# Minibinder substitutions against a Legionella DUF2188 domain-containing protein

The target was a DUF2188 domain-containing protein from Legionella.

Target sequence: MRKNKSYHHVLPNSKVGWDIIKDNAIRATRRQIKTQQLATDIARKISKNQGTALMIHGKDGKARVRDHQHERDSQS

Starting binder sequence: SKSEPELVREFLQHLRNGRLVEAYMVMEAAEAMSLQAQLTLLEAALADPGISDDIKRQVREAREDIKRAMREEAAQ

The two are predicted to dock like this:
């Protein structure tokens, strides 16, 4: 149990739109993406590429949805 | 509405406890007030001995972003 799972977060921006931020950073990866859905789509690609989980927040800033790796395992 | 001193206190509390996503949200609330308010938060963090050097490294990077944004606003 040595490694903590890292997250990317989709958060509402204080002015307009939605930000993506990694949980070990205080600077956003992307800022002010027009819609939550577009930000989520972008964040999923980033999370897949970096091996992070994804947390999607509501307009009130509260975490709403956890989203883990999305690749389906092949099963026989 | 929260005042700048309240935002400073919340920001430092989150950084001291490693709650970086929450700290980011406080920084966003400060941006809604002004870029100067954000700068005040970042400077307070650099002066706080309870905040780790790794976080302070990130704080310095964020401070440079804010200073750049302020120069760009002044130049239009």
């Amino acid at each position: 149990m040595r490694k903590n799972k890292s997250y990317h977060h989709v958060l509402p921006n204080s002015k307009v739109g939605w930000d993506i931020i990694k949980d070990n950073a205080i600077r956003a990866t992307r800022r002010q993406i027009k819609t939550q859905q577009l930000a989520t789509d972008i964040a999923r690609k980033i999370s897949k590429n970096q091996g992070t989980a994804l947390m999607i927040h509501g307009k009130d800033g509260k975490a709403r949805v956890r989203d883990h790796q999305h690749e389906r395992d092949s099963q026989s | 509405s929260k005042s700048e001193p309240e935002l400073v206190r919340e920001f430092l509390q989150h950084l001291r406890n490693g709650r970086l996503v929450e700290a980011y949200m406080v920084m966003e609330a400060a941006e809604a007030m002004s870029l100067q308010a954000q700068l005040t938060l970042l400077e307070a963090a650099l002066a706080d001995p309870g905040i780790s050097d790794d976080i302070k490294r990130q704080v310095r990077e964020a401070r440079e972003d804010i200073k750049r944004a302020m120069r760009e606003e002044a130049a239009q």

All structures and effects on binding described here were predicted by computation, and none was measured.

## Contacts from binder helices 2 and 4

The first design introduced E28T+E61L into the starting binder. In helix 2, E28 had hydrogen-bonded to target N13 and S14 and formed a salt bridge with target R31, but lay close to the like charge of target D19. In helix 4, E61 had formed a salt bridge with target R27. The binder bearing both substitutions was predicted to bind better than the start, and it became the template, the best design so far on which further substitutions were made. T28 rested against target N13, and L61 lay along target R27. Relief of the repulsion from D19 may have outweighed the lost polar bonds, although neither substitution was tested alone.

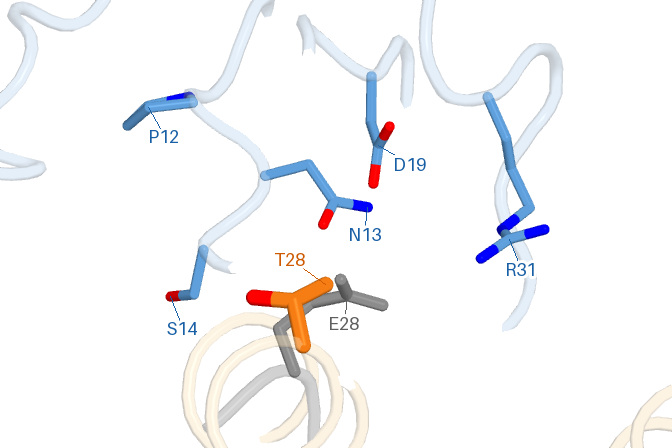
E28T near target N13, S14, D19 and R31, with the old side chain in gray, the new one in orange and target residues in blue. Only one of the repeated predictions is pictured each time, with dashes for its possible hydrogen bonds; some don't hold up in repeat predictions, and the text doesn't count them.

The next design carried Y24L in helix 2. The tyrosine had contacted target L11, D19, I21 and A28 and hydrogen-bonded to D19. With Y24L, the modelled hold on the target loosened sharply, and the binder could not be placed reliably. Leucine is hydrophobic but shorter and has no hydroxyl, so it probably could neither cover this patch nor bond to the aspartate.

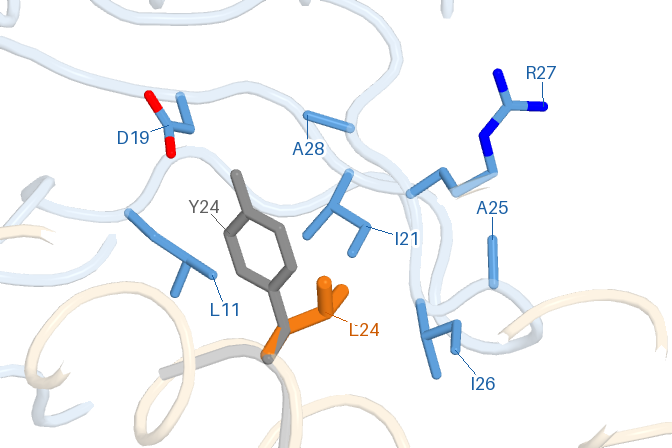
Y24L laid onto the template's pose, with target L11, D19, I21 and A28.

Q58Y+A62R changed two positions in helix 4. Q58 had hydrogen-bonded to the backbone of target N24 and I26 and touched A25 and I26, while A62 had sat against target R27. The pair was predicted to give a much poorer binder. Y58 retained only the contact with target A25, R62 came near the positive charge of target R31, and binder L20 lost target I26. Either the missing backbone bonds or the repulsion could have been responsible.

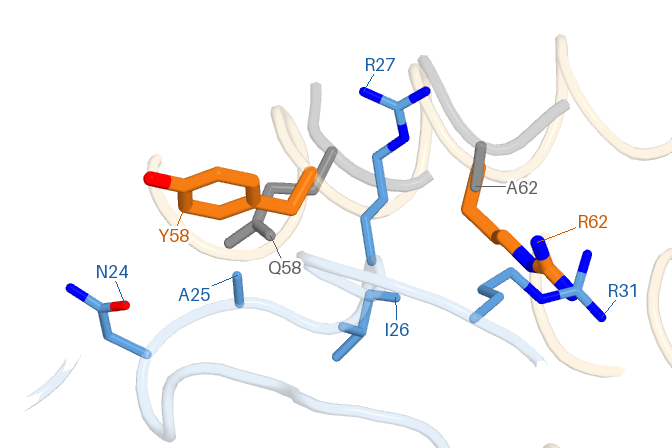
Q58Y+A62R with target N24, A25, I26, R27 and R31.

A32V+A62P replaced two alanines, the first in helix 2 against target S14 and K15 and the second beside target R27. These substitutions weakened predicted binding. V32 kept the same partners, but P62 contacted target I26 instead of R27, and binder L20 and Q58 both lost their hold on I26. Proline may have distorted helix 4, though a contribution from valine could not be excluded.

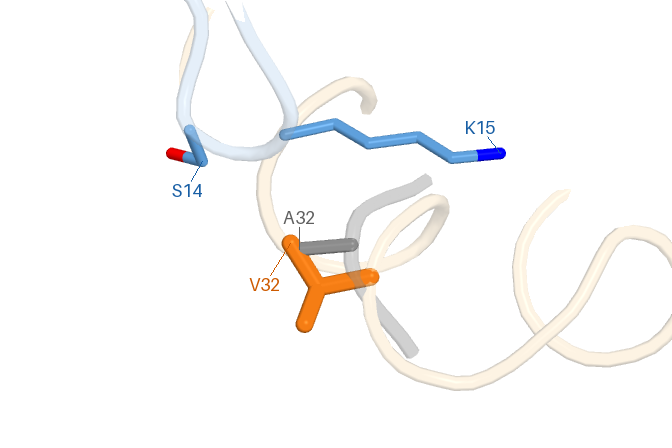
A32V beside target S14 and K15.

Q58I altered only the glutamine that bonded to the backbone of target N24 and I26. This binder was expected to adhere far less well than the template. Isoleucine still touched target A25 and I26, but its side chain cannot form hydrogen bonds. The result suggested that nonpolar contact with this loop was no replacement for bonding to its backbone.

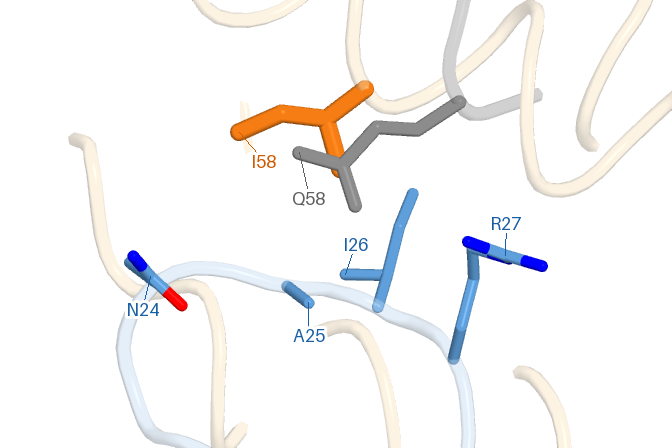
Q58I beside target N24, A25, I26 and R27.

## The target strands and the N24–A28 loop

L15V+Y24Q combined a substitution in helix 1, where L15 had only grazed target I26, with replacement of the tyrosine that lay over target L11, D19, I21 and A28. The computed grip on the target became much weaker, and no dependable bound arrangement emerged. Glutamine can donate a hydrogen bond but lacks the broad face of a ring. Loss of the tyrosine was a plausible cause, although the effect of L15V was not separated from it.

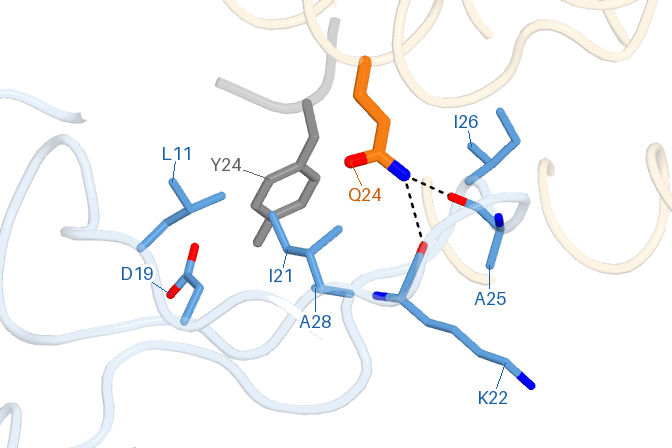
Y24Q with target L11, D19, I21 and A28.

Y24N placed a short amide at the same position, with no other substitution. The prediction was a far worse binder, again without a well-defined position on the target. Asparagine was probably too short to reproduce the bond to target D19 and too polar for target L11 and I21. Together with Y24L, this implied that neither a smaller hydrophobic group nor a smaller polar one could do the work of tyrosine.

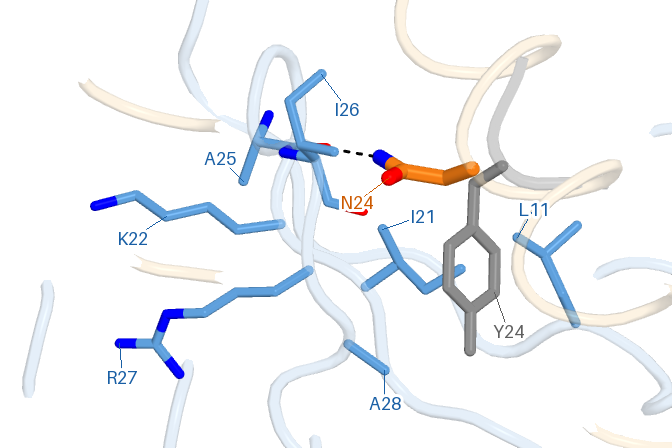
Y24N with target L11, I21, I26 and A28.

Q58N shortened by one carbon the amide that bonded to the backbone of target N24 and I26. It lowered the predicted affinity, though less severely than Q58I had. N58 kept the bond to target N24 and the contact with A25 but no longer reached I26, which binder V59 also lost. The position therefore appeared to need both an amide and the length of glutamine.

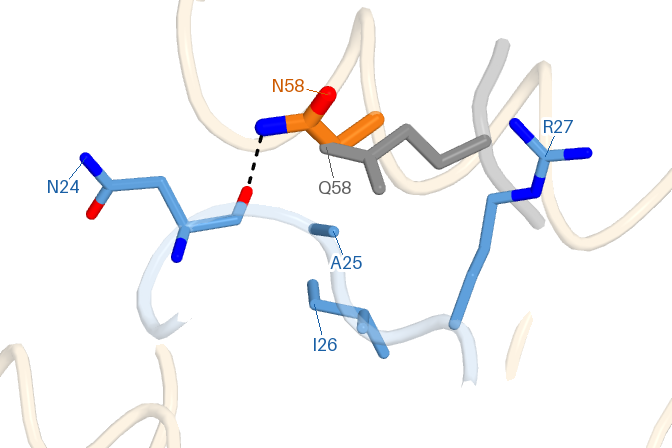
Q58N beside target N24, A25, I26 and R27.

A62Q lengthened the helix 4 side chain that faced target R27. The resulting binder was predicted to hold the target better than the template, and the substitution was carried forward. Q62 remained against target R27, while binder Y24 gained contact with target I26 and binder E31 lost contact with target K15. A longer, uncharged side chain may have fitted more closely along the arginine, but no new hydrogen bond accounted for the gain.

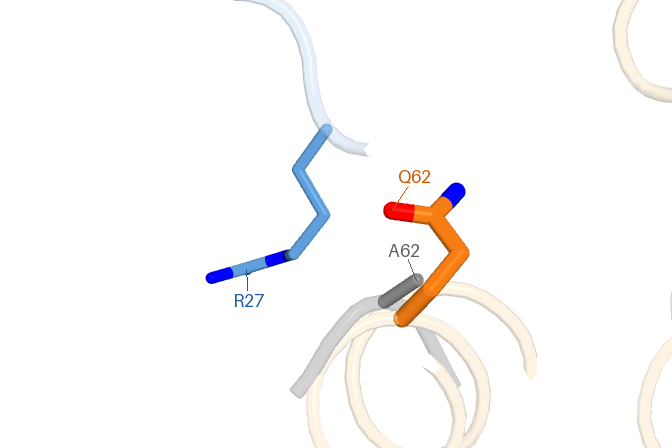
A62Q beside target R27.

## The binding face of helix 2

L20R+L61M was made on the template that now contained Q62. In helix 2, L20 had covered target N24, A25 and I26, and in helix 4, L61 had lain along target R27. With this pair, modelled binding fell steeply. R20 gained a hydrogen bond to the backbone of target N24 but gave up A25 and I26, whereas M61 preserved the contact with R27. The loss of nonpolar cover at position 20 was the likelier explanation, although the pair was not separated.

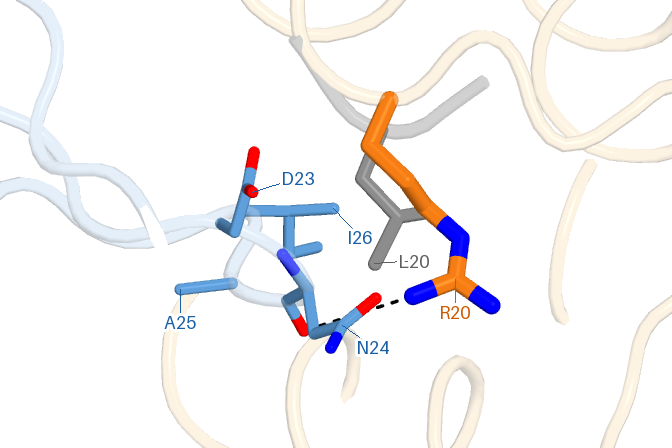
L20R beside target D23, N24, A25 and I26.

T28F put an aromatic ring where threonine made only glancing contact with target N13, S14 and D19. It was predicted to be a much worse binder, and its placement on the target was uncertain. These neighbors are all polar, and the space between them was probably too confined for a large hydrophobic group.

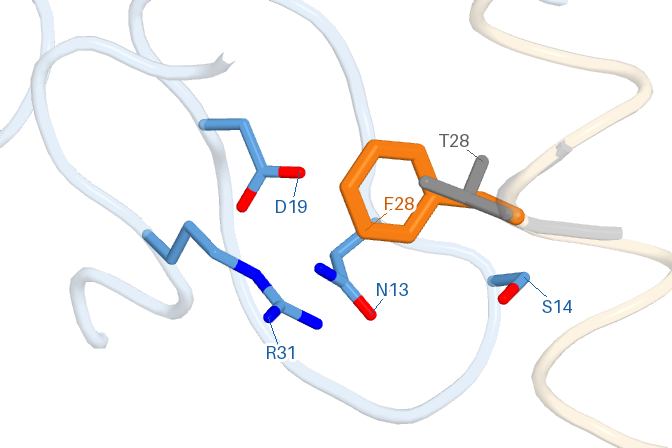
T28F with target N13, S14, D19 and R31.

E31M replaced the helix 2 glutamate that formed a salt bridge with target R31. The substitution reduced the expected strength of binding. Methionine only brushed the arginine, which suggested that the negative charge was the useful property at this position.

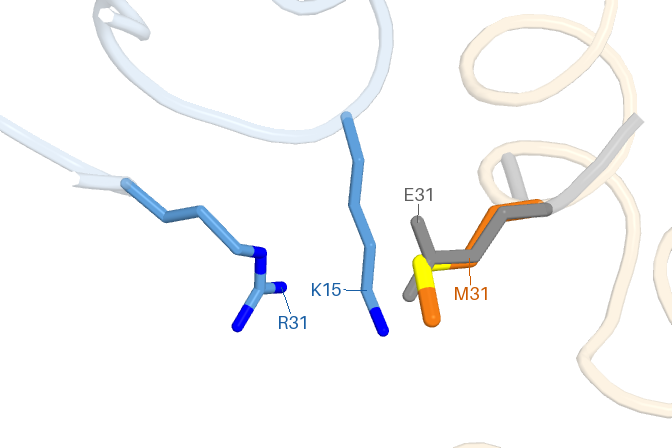
E31M near target K15 and R31.

Y24L+Q58S changed both the tyrosine, which by then also touched target I26, and the glutamine bonded to the backbone of target N24 and I26. The binder bearing them was computed to bind far more weakly than the template and had no reliable docked position. Y24L alone had behaved the same way on the previous template, so this design revealed little about serine at position 58.

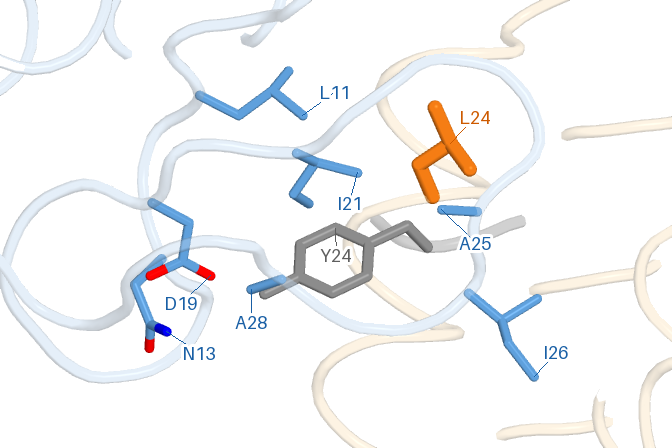
Y24L with target L11, D19, I21, I26 and A28.

## Around target I26, R27 and the N13–K15 loop

L15Y enlarged the helix 1 residue that lay at the edge of contact with target I26. With L15Y, the predicted hold loosened greatly. Y15 did reach target I26, and binder T28 gained hydrogen bonds to target S14. However, binder L20 lost target A25 and I26, and binder Y24 also lost I26. The added ring may have displaced helix 2 from this loop, exchanging established contacts for less useful ones.

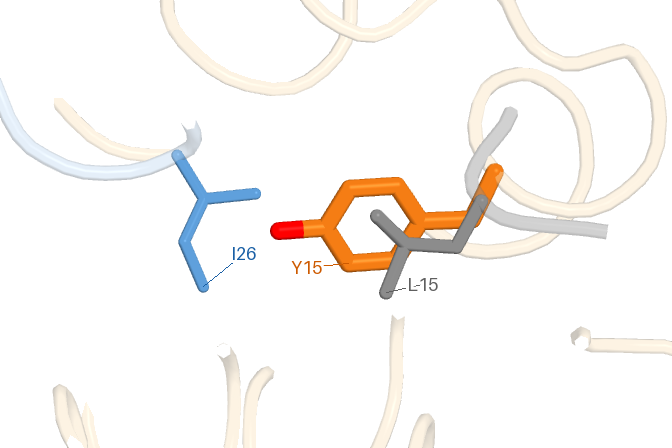
L15Y beside target I26.

T28D+Q62S introduced an acid where threonine had lightly touched target N13, S14 and D19, and shortened the side chain lying against target R27. The model indicated a much poorer binder. D28 hydrogen-bonded to target S14 but sat near the like charge of D19, as E28 had. S62 scarcely reached target I26 and R27, and binder A32 lost target S14. Renewed repulsion and reduced contact with the arginine may both have contributed.

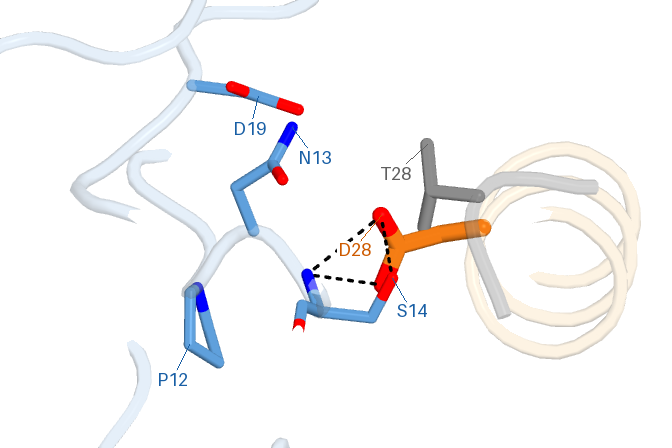
T28D with target P12, N13, S14 and D19.

L20M+I66A replaced the leucine over target N24, A25 and I26, together with a helix 4 isoleucine that had no persistent target contact. The pair strengthened predicted binding and became the new template. M20 contacted target N24 and I26, while A66 stayed clear of the target. Binder F11 and M27 now met target I26, and binder Q58 and V59 no longer rested against it, although Q58 kept its backbone bonds. A flexible methionine, a smaller residue at position 66, or both may have let the helices settle differently around I26.

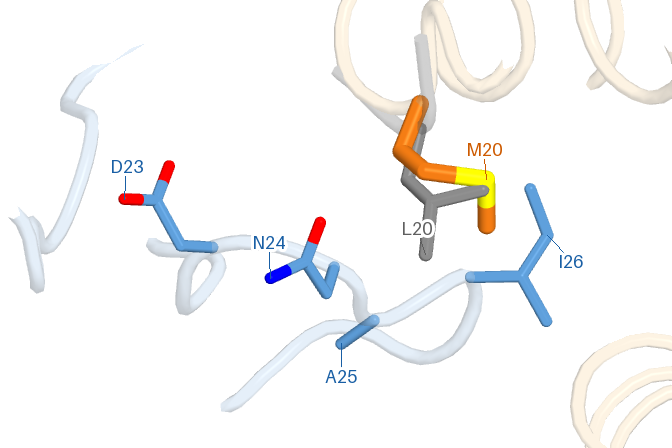
L20M beside target D23, N24, A25 and I26.

A32M extended the alanine that rested against target S14 and K15. This binder was predicted to attach less well than the template. M32 touched the same residues, so the contacts did not explain the decline. Valine here had also been part of a weaker design, which was consistent with a preference for a small side chain.

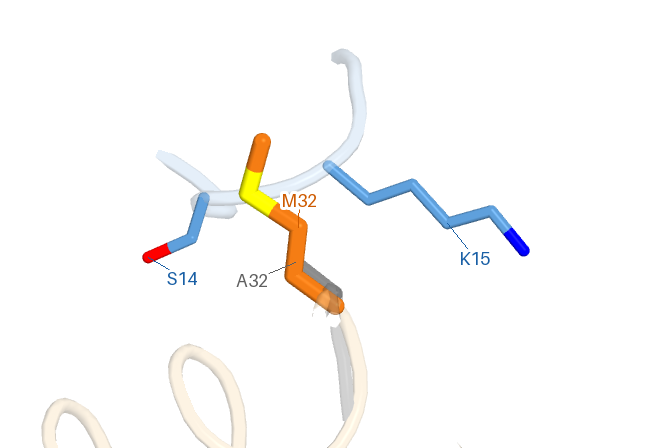
A32M beside target S14 and K15.

L15E+Q62D introduced acids in place of the leucine near target I26 and the glutamine against target R27. With both present, computed binding weakened drastically, and the binder found no trustworthy position on the target. Aspartate might have been expected to pair with the arginine, but it is short and poorly suited to a helix, and glutamate at position 15 would have put a charge into probably nonpolar surroundings. The two effects could not be distinguished.

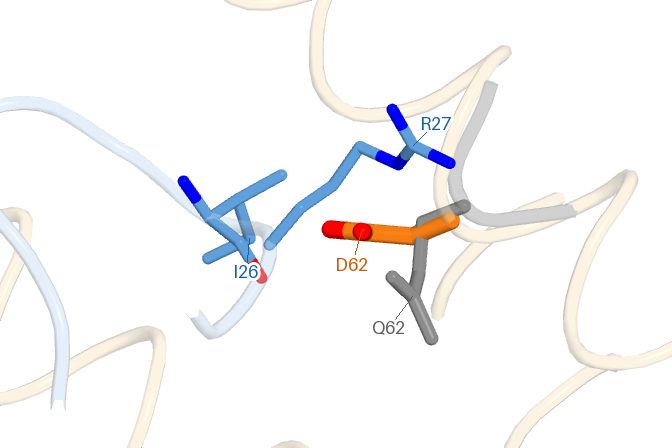
Q62D laid onto the template's pose, with target I26 and R27.

## The selected binder and the preferences of the target

The best design overall was the one that added L20M+I66A to the earlier E28T+E61L and A62Q. It was predicted to bind far better than the starting binder, and its interface was modelled with confidence.

Final binder sequence: SKSEPELVREFLQHLRNGRMVEAYMVMTAAEAMSLQAQLTLLEAALADPGISDDIKRQVRLQREDAKRAMREEAAQ

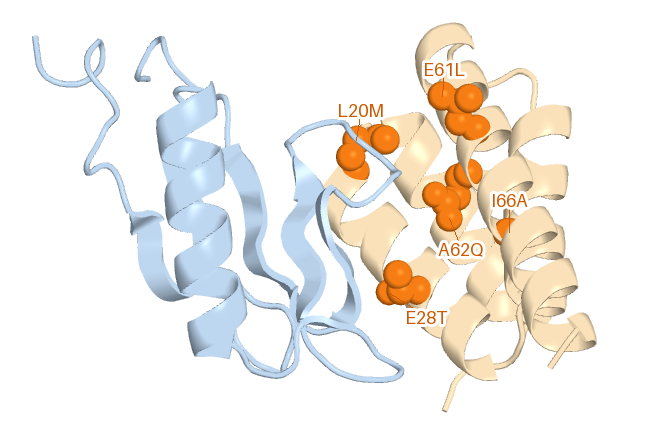
The whole final complex, with the target in pale blue, the binder in pale orange and the side chains that differ from the start as orange spheres.

The predictions favored a binder anchored by Y24 and Q58. The tyrosine supplied a ring across target L11, I21, I26 and A28 and a hydrogen bond to D19, while the glutamine was long enough to bond to the backbone of both target N24 and I26. Every design that replaced either residue was predicted to be weaker. Nonpolar side chains surrounded these anchors, with binder F11, M20 and M27 around target I26, and binder V21 and M25 on target L11.

The target arginines were best met by binder E31, paired with R31, and by binder D65, paired with R27 and accompanied by the uncharged L61 and Q62. Beside the target N13–K15 loop, the predictions favored small, neutral residues, threonine at binder position 28 and alanine at 32. They disfavored a ring at position 28 and tyrosine in place of L15. On the weaker evidence of paired substitutions, they also argued against an acid at 28 near target D19, arginine at 20, charges at 15 or 62, and proline or serine at 62. Additional hydrogen bonds brought no predicted gain in designs that also lost nonpolar contacts around target I26 or introduced a like charge.